Changing an antibody Fv against a bacterial copper chaperone

The target, a bacterial copper chaperone: MKKTIFLLLMLLTAAVQADESKPWVDMINCPICNNVTAEEGLAENMTWEHQLTATGMVSSFTVKPEFMPHFKRAKAGMKEKIDLVMAGDKLDICGYCTSVTDLLKVGVKADNVITKGSDVMVLSSIDAEMIKKIHAHGQATIDFLK

The starting Fv: VH: QVQLTESGPGLVAPSQSLSITCTVSGFSLKFADVHWVRQPPGKGLEWLVVIGMLGKEYYNSALKSRLSISKDNSKSQVFLKMNSLQTDDTAMYYCARSHVMDYWGQGTTLTVSS VL: DIELTQSPATLSVTPGDSVSLSCRASQSISTNLHWYQQKSHESPRLLIKYADYSASGIPSRFSGSGSGTDFTLSINSVETEDFGMYFCQQIRSYPLTFGGGTKLEIK

Modelled complex:
Amino acid sequence: MKKTIFLLLMLLTAAVQADESKPWVDMINCPICNNVTAEEGLAENMTWEHQLTATGMVSSFTVKPEFMPHFKRAKAGMKEKIDLVMAGDKLDICGYCTSVTDLLKVGVKADNVITKGSDVMVLSSIDAEMIKKIHAHGQATIDFLK
Amino acid sequence: QVQLTESGPGLVAPSQSLSITCTVSGFSLKFADVHWVRQPPGKGLEWLVVIGMLGKEYYNSALKSRLSISKDNSKSQVFLKMNSLQTDDTAMYYCARSHVMDYWGQGTTLTVSS
Amino acid sequence: DIELTQSPATLSVTPGDSVSLSCRASQSISTNLHWYQQKSHESPRLLIKYADYSASGIPSRFSGSGSGTDFTLSINSVETEDFGMYFCQQIRSYPLTFGGGTKLEIK
Repeated sequence: MKKTIFLLLMLLTAAVQADESKPWVDMINCPICNNVTAEEGLAENMTWEHQLTATGMVSSFTVKPEFMPHFKRAKAGMKEKIDLVMAGDKLDICGYCTSVTDLLKVGVKADNVITKGSDVMVLSSIDAEMIKKIHAHGQATIDFLK
Repeated sequence: QVQLTESGPGLVAPSQSLSITCTVSGFSLKFADVHWVRQPPGKGLEWLVVIGMLGKEYYNSALKSRLSISKDNSKSQVFLKMNSLQTDDTAMYYCARSHVMDYWGQGTTLTVSS
Repeated sequence: DIELTQSPATLSVTPGDSVSLSCRASQSISTNLHWYQQKSHESPRLLIKYADYSASGIPSRFSGSGSGTDFTLSINSVETEDFGMYFCQQIRSYPLTFGGGTKLEIK
């Protein structure tokens, strides 16, 4: 009984060891995220919302119509950097971007749905362990934005 | 081009309060953390406080009772207040951008003397 | 608080020498260590982030290595503009802390 409780406490402390000062989202130094701030006015004229689902999560990026060209350029720049990371390049990316690319590397399904004024990304899996990883990612993002 | 510039009173008497302002340009405070760091003459660097992009504040616990930080995103300014000044608070005071401190201001000297 | 111990305190070299500066943490900080240069009467300048990532615009003669508790800043073929103070900083946990510095000076 004591050994079991002690082992659980050690596992919990090991799982919570994180860099306290590194922000989950880094709009300044992350070469993926800074594509948004490189477009003048874009970050101030878009919203970013997240919800967990039974099989993963949904992220919605809503952009004012006059900033849609800025958003498209930012997405193209972001994709270029994501492709480098997926190919094995070691870029100094933020926690959010690391978490998303790690999910993609293990086969999490990512779908994009274009709506009027929004770009909706759906992360999903049929694998229960992958769903847990998506939920951890999503909860960390929701908690950062509070 | 990214710039940070500190301004403060220069000379202050013991027991008084200090206000130092960091004015930034070339980036938005909405999307960056800003730190305050001090350096006594001829000595090393001491981290004081950070205000995050979303306004979260983290203080050096040794100084927390005397420090406060705030910002005005629309004016591109970060404010440091320090109460109950003592002579060993004499130092160069810097503001620095982000968790990697990739840009620093030139610093402003505070002398605490009778 | 996590203490950082830098050694040596002073390093006297001739331009063209290659040198290594040491930073030791009182507990593991993984790779959460930055290196800064500070020349006389100037603000600190970021050189290396996260132990081994070069900051923007930093000459390739500067490199970093290490993880856990032992970290090294290497300068290959020191140039005259490299003389000054070098500080390490940990960002693993609050309060953020700096090492006491290594002075790199001309022999």

The site is mostly loop: target D19 to P23, V25 to N29, K90 to D92 and K146, with T37, A43, E44, F144 and L145 contributed by helices. At the start, VH lies against the P23 to N29 stretch and the helices, while VL meets D19 to K22 and K90 to D92.

All structures and binding effects here are model predictions, not experimental findings. Residues labelled VH or VL belong to the binder, numbered sequentially along each chain. Each mutant is compared with the template, the best design so far.

What happens when VH changes from H to Y at position 99, in CDR-H3?

Prediction: The mutant ranks worse. Histidine rests against target K22, P23 and D26, whereas tyrosine touches S21 and P23. VL R92 also loses its backbone hydrogen bond with target E20, and VL Y94 stops packing against that residue. The larger ring may disturb how this loop sits against VL.

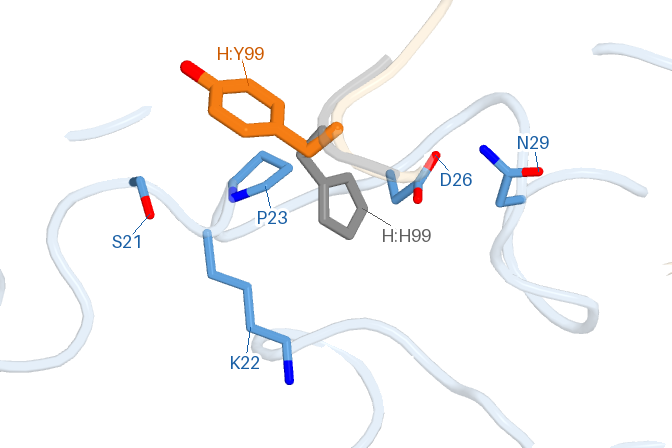
VH H to Y at position 99, near target S21, K22, P23, D26 and N29, with the old side chain gray, the new one orange and the target blue. In every panel, a dashed line is a polar contact in that particular model; the text follows the consensus of the predictions, so the two can differ.

And if VH changes from H to A at position 99?

Prediction: It comes out far behind, and the model cannot place the Fv reliably. A methyl group presumably offers too little surface to replace the ring against target K22, P23 and D26.

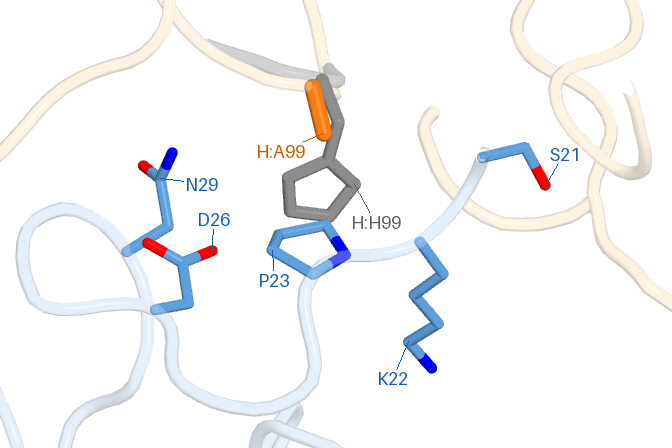
VH H to A at position 99, with target S21, K22, P23, D26 and N29.

How does VH H to N at position 99 fare together with VL S to G at position 30, in CDR-L1?

Prediction: The modelled interface deteriorates sharply. Asparagine keeps target P23 and hydrogen-bonds to the S21 backbone, but gives up K22 and D26. The same VL contacts with target E20 disappear as with tyrosine. VL position 30 makes no lasting contact in either form, which casts suspicion on the asparagine without isolating it.

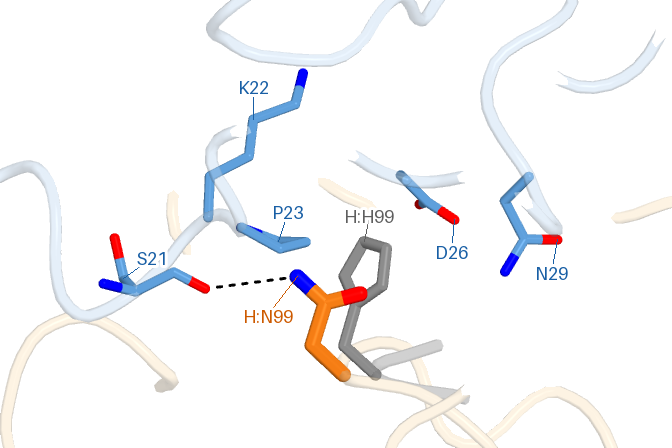
VH H to N at position 99, beside target S21, K22, P23, D26 and N29.

What does VL S to P at position 93, in CDR-L3, do?

Prediction: It is expected to hurt badly. Serine only grazes target E20, and proline has no stable contact. VL R92 gains packing against target S21 but loses its backbone bond with E20, VL Y94 stops packing against E20, and VH F31 leaves target E44. Proline restricts the backbone, so it probably reshapes the loop that positions its neighbours.

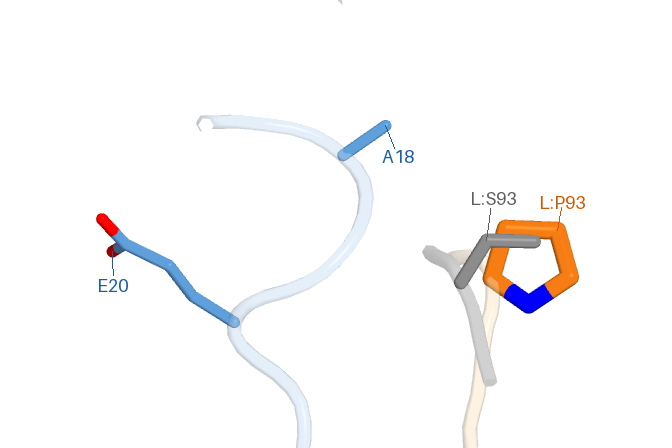
VL S to P at position 93, with target A18 and E20.

Suppose VH changes from R to G at position 97, in CDR-H3, and VL from I to T at position 91, in CDR-L3. What follows?

Prediction: The mutant ranks far worse, with no dependable binding arrangement. In the template, the arginine lies against target I28 and the isoleucine's backbone hydrogen-bonds to target S21. Both changes remove hydrocarbon surface, and either could be responsible.

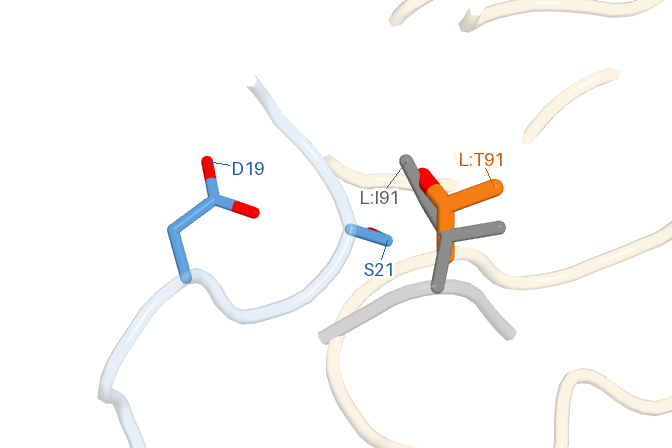
VL I to T at position 91, near target D19 and S21.

What about VL I to E at position 91 with VL R to H at position 92?

Prediction: This pair falls far behind, and its placement is uncertain. The original residues use their backbones to bond with target S21 and E20, respectively. Adding a negative charge and removing a positive one may be unfavorable beside acidic target D19 and E20, though the two effects cannot be separated.

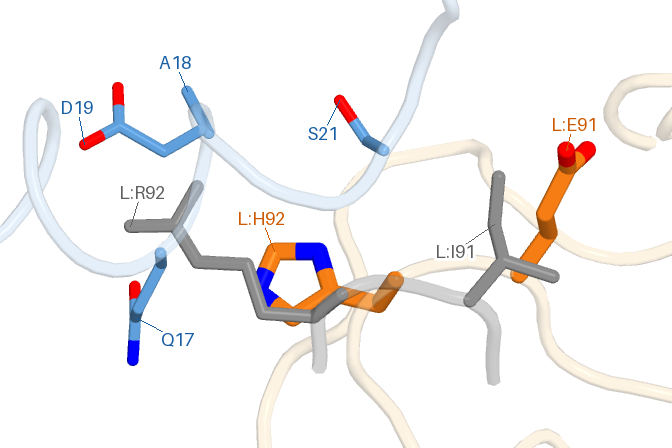
VL I to E at position 91 and R to H at position 92, with target Q17, A18, D19 and S21.

How does VH L to K at position 54, in CDR-H2, combine with VL Y to F at position 53, in CDR-L2?

Prediction: The modelled interface improves, and both changes enter the template. Phenylalanine keeps the tyrosine's contacts with target K90, L91 and D92, so the hydroxyl seems dispensable. Lysine retains target L145 but loses F144, while VH M53 gains target P23. A lysine can pack with its hydrocarbon stem and leave its charge in water, but neither change can be credited individually.

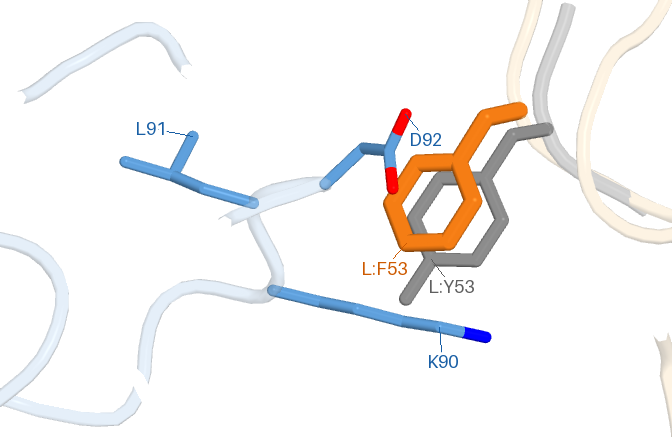
VL Y to F at position 53, against target K90, L91 and D92.

What results from VH K to Y at position 54 plus VL R to N at position 92?

Prediction: The mutant ranks worse. Tyrosine reaches target F144 as well as L145. Asparagine keeps the backbone bond with target E20 and adds one to S21, but loses the packing and hydrogen bond that arginine makes with A18 in this template. VH M53 loses target P23, and VH H99 loses K22. The losses may outweigh the gains, though which change matters is unresolved.

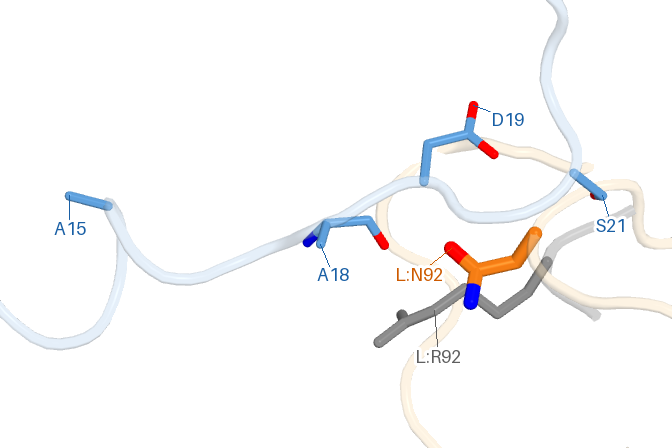
VL R to N at position 92, near target A15, A18, D19 and S21.

What is the effect of VH V to I at position 100, in CDR-H3?

Prediction: The ranking is essentially unchanged, so valine stays. The extra carbon turns a glancing contact with target N29 into packing, and VH K54 gains a hydrogen bond to the target K146 backbone. These additions bring no clear benefit.

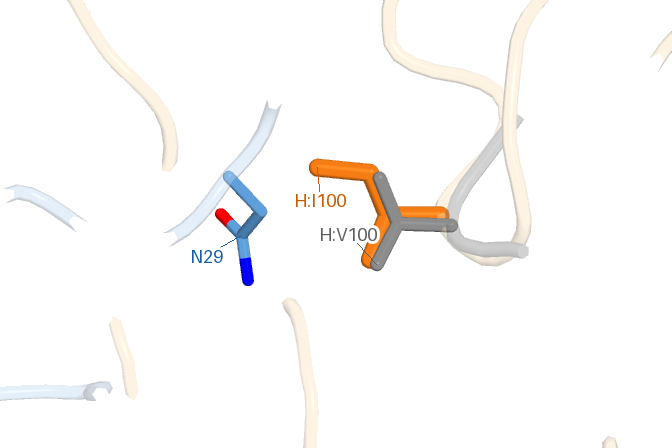
VH V to I at position 100, beside target N29.

What does VH H to Y at position 99 do in the present template?

Prediction: This time it comes out ahead and is carried forward. Tyrosine keeps target S21 and P23 while giving up K22. VH M53 moves from target P23 to M27, VH S98 trades its hydrogen bond with target N29 for packing against I28, and VL K49 now bonds to N29. The template has gained VH K54 and VL F53 since the first attempt, so the ring's value apparently depends on how the rest of the Fv sits.

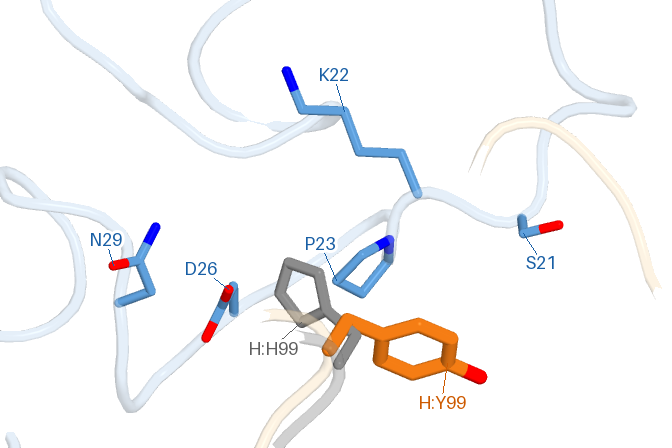
VH H to Y at position 99, among target S21, K22, P23, D26 and N29.

How does VL I to V at position 91 compare?

Prediction: It ranks worse. The backbone bond to target S21 survives, but the isoleucine's packing against K22 in this template is lost. Valine, one carbon smaller, probably falls short of that residue.

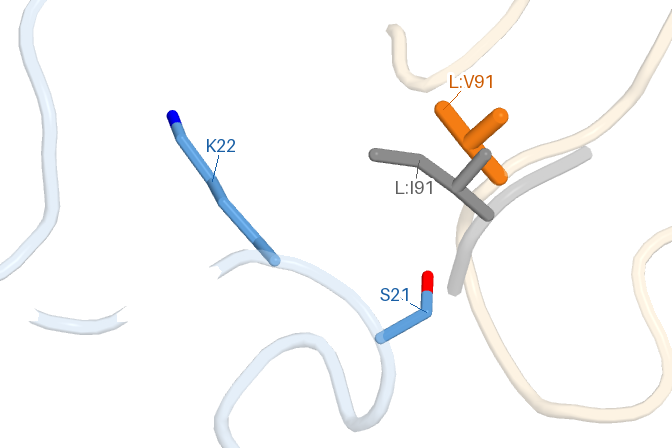
VL I to V at position 91, with target S21 and K22.

And VL I to F at position 91?

Prediction: The modelled interface deteriorates greatly. Phenylalanine leans on target S21 but loses both the hydrogen bond to it and the K22 contact. VH Y99 gains target K22 and a bond to D26, while the recently gained M27, I28 and N29 contacts of VH M53, VH S98 and VL K49 vanish, and VH S98 returns to N29. Taken with valine, this suggests a space closely matched to isoleucine.

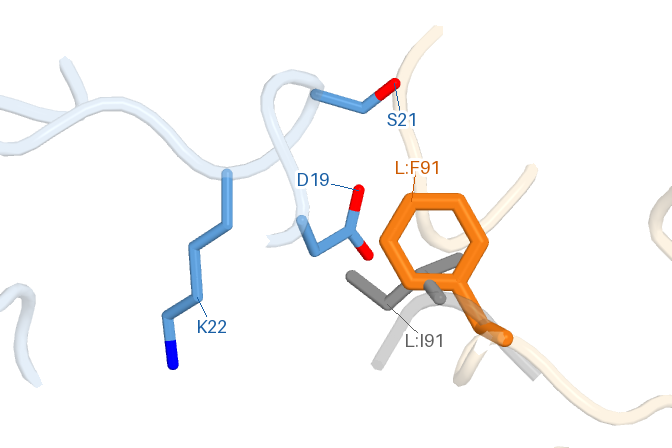
VL I to F at position 91, near target D19, S21 and K22.

What happens with VH R to G at position 97 and VL R to Y at position 92?

Prediction: The mutant ranks far worse. Glycine loses target I28. Tyrosine gives up the arginine's current salt bridge with target E20 and backbone bonds with S21, engaging Q17, A18 and D19 instead. The Fv shifts, and VH F31, M53 and K54 lose target E44, M27 and L145, respectively. Both mutants with VH G97 fare poorly, hinting that this arginine supports the arrangement, but each carries a second change.

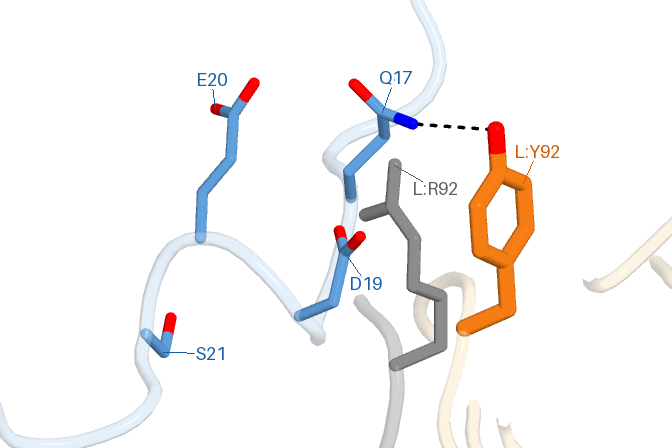
VL R to Y at position 92, with target Q17, D19, E20 and S21.

What follows from VL K to S at framework position 49 with VL Y to L at position 94, in CDR-L3?

Prediction: The pair is expected to hurt severely, and no trustworthy complex emerges. Serine is uncharged and probably too short to replace the lysine's salt bridge with target D92 and hydrogen bond to N29. Leucine removes a ring that rests against target S21. Either loss could matter.

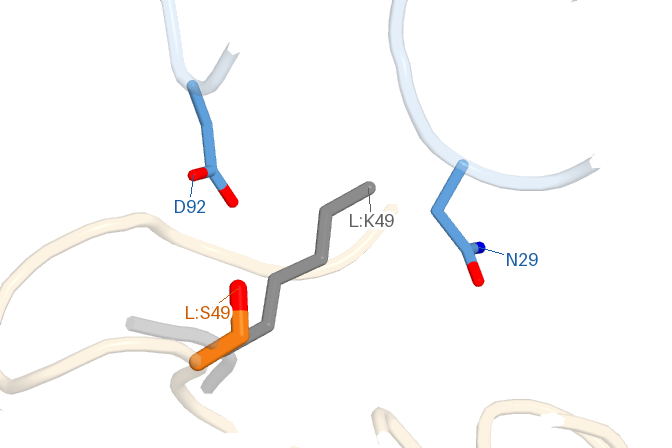
VL K to S at position 49, near target N29 and D92.

How do VL Y to F at position 50 and VL D to E at position 52, both in CDR-L2, fare together?

Prediction: They come out far behind. Phenylalanine keeps target K22 and adds D92, and glutamate keeps the salt bridge with target K90 while adding packing. VH Y99 gains target K22 and D26, and VH K54 bonds to the F144 backbone, but VH F31, M53 and K54 again lose target E44, M27 and L145. The local contacts do not explain the drop, which may reflect those distant losses.

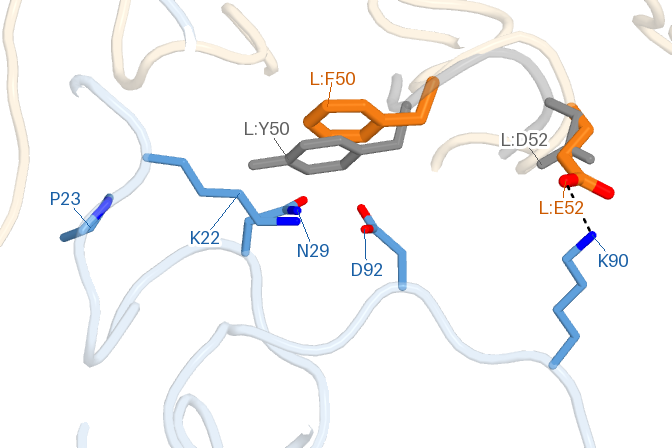
VL Y to F at position 50 and D to E at position 52, with target K22, P23, N29, K90 and D92.

What does VL R to N at position 92 do by itself?

Prediction: It ranks about level with the template, which keeps arginine. The packing and salt bridge with target E20 go, while the backbone bonds with S21 remain. In this template, those bonds appear to matter more than the charge.

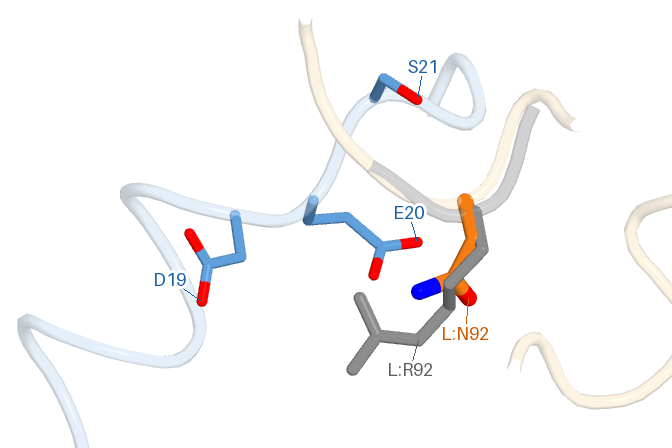
VL R to N at position 92, beside target D19, E20 and S21.

The best design overall carries VH L to K at position 54, VH H to Y at position 99 and VL Y to F at position 53. It ranks far better than the start, and its predicted interface is confident.

Its sequence: VH: QVQLTESGPGLVAPSQSLSITCTVSGFSLKFADVHWVRQPPGKGLEWLVVIGMKGKEYYNSALKSRLSISKDNSKSQVFLKMNSLQTDDTAMYYCARSYVMDYWGQGTTLTVSS VL: DIELTQSPATLSVTPGDSVSLSCRASQSISTNLHWYQQKSHESPRLLIKYADFSASGIPSRFSGSGSGTDFTLSINSVETEDFGMYFCQQIRSYPLTFGGGTKLEIK

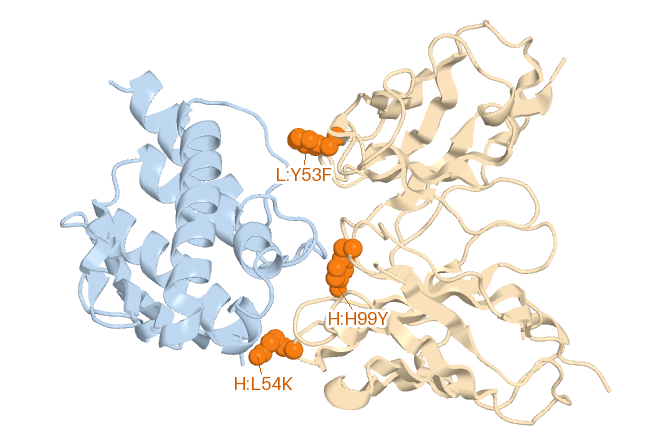
The whole final complex, with the target pale blue, the binder pale orange and the side chains that differ from the start as orange spheres.

For this target, the predictions favor a CDR-L3 that hydrogen-bonds through its backbone to the loop around target S21. VL 91 is best as isoleucine, reaching target K22, while VL 92 accepts arginine or asparagine in the final template. VH 99 does best with a ring against target P23, with tyrosine preferred only once VH K54 and VL F53 are present.

Around this centre, the favored design sets VH F31, A32, M53, R97 and S98 against target M27 and I28, with VH F31 also reaching T37, A43 and E44, and VH K54 against target L145. It pairs VL K49 with target D92 and VL D52 with target K90, and places aromatic rings at VL 50, 53 and 94. Several of these are changed only in pairs or not at all, so their individual importance is uncertain.

The predictions argue against alanine at VH 99, valine or phenylalanine at VL 91, and proline at VL 93. With less certainty, they discourage glycine at VH 97, loss of the VL K49 charge, and combining VL F50 with VL E52. Extra contacts alone, as with isoleucine at VH 100, do not ensure better predicted binding.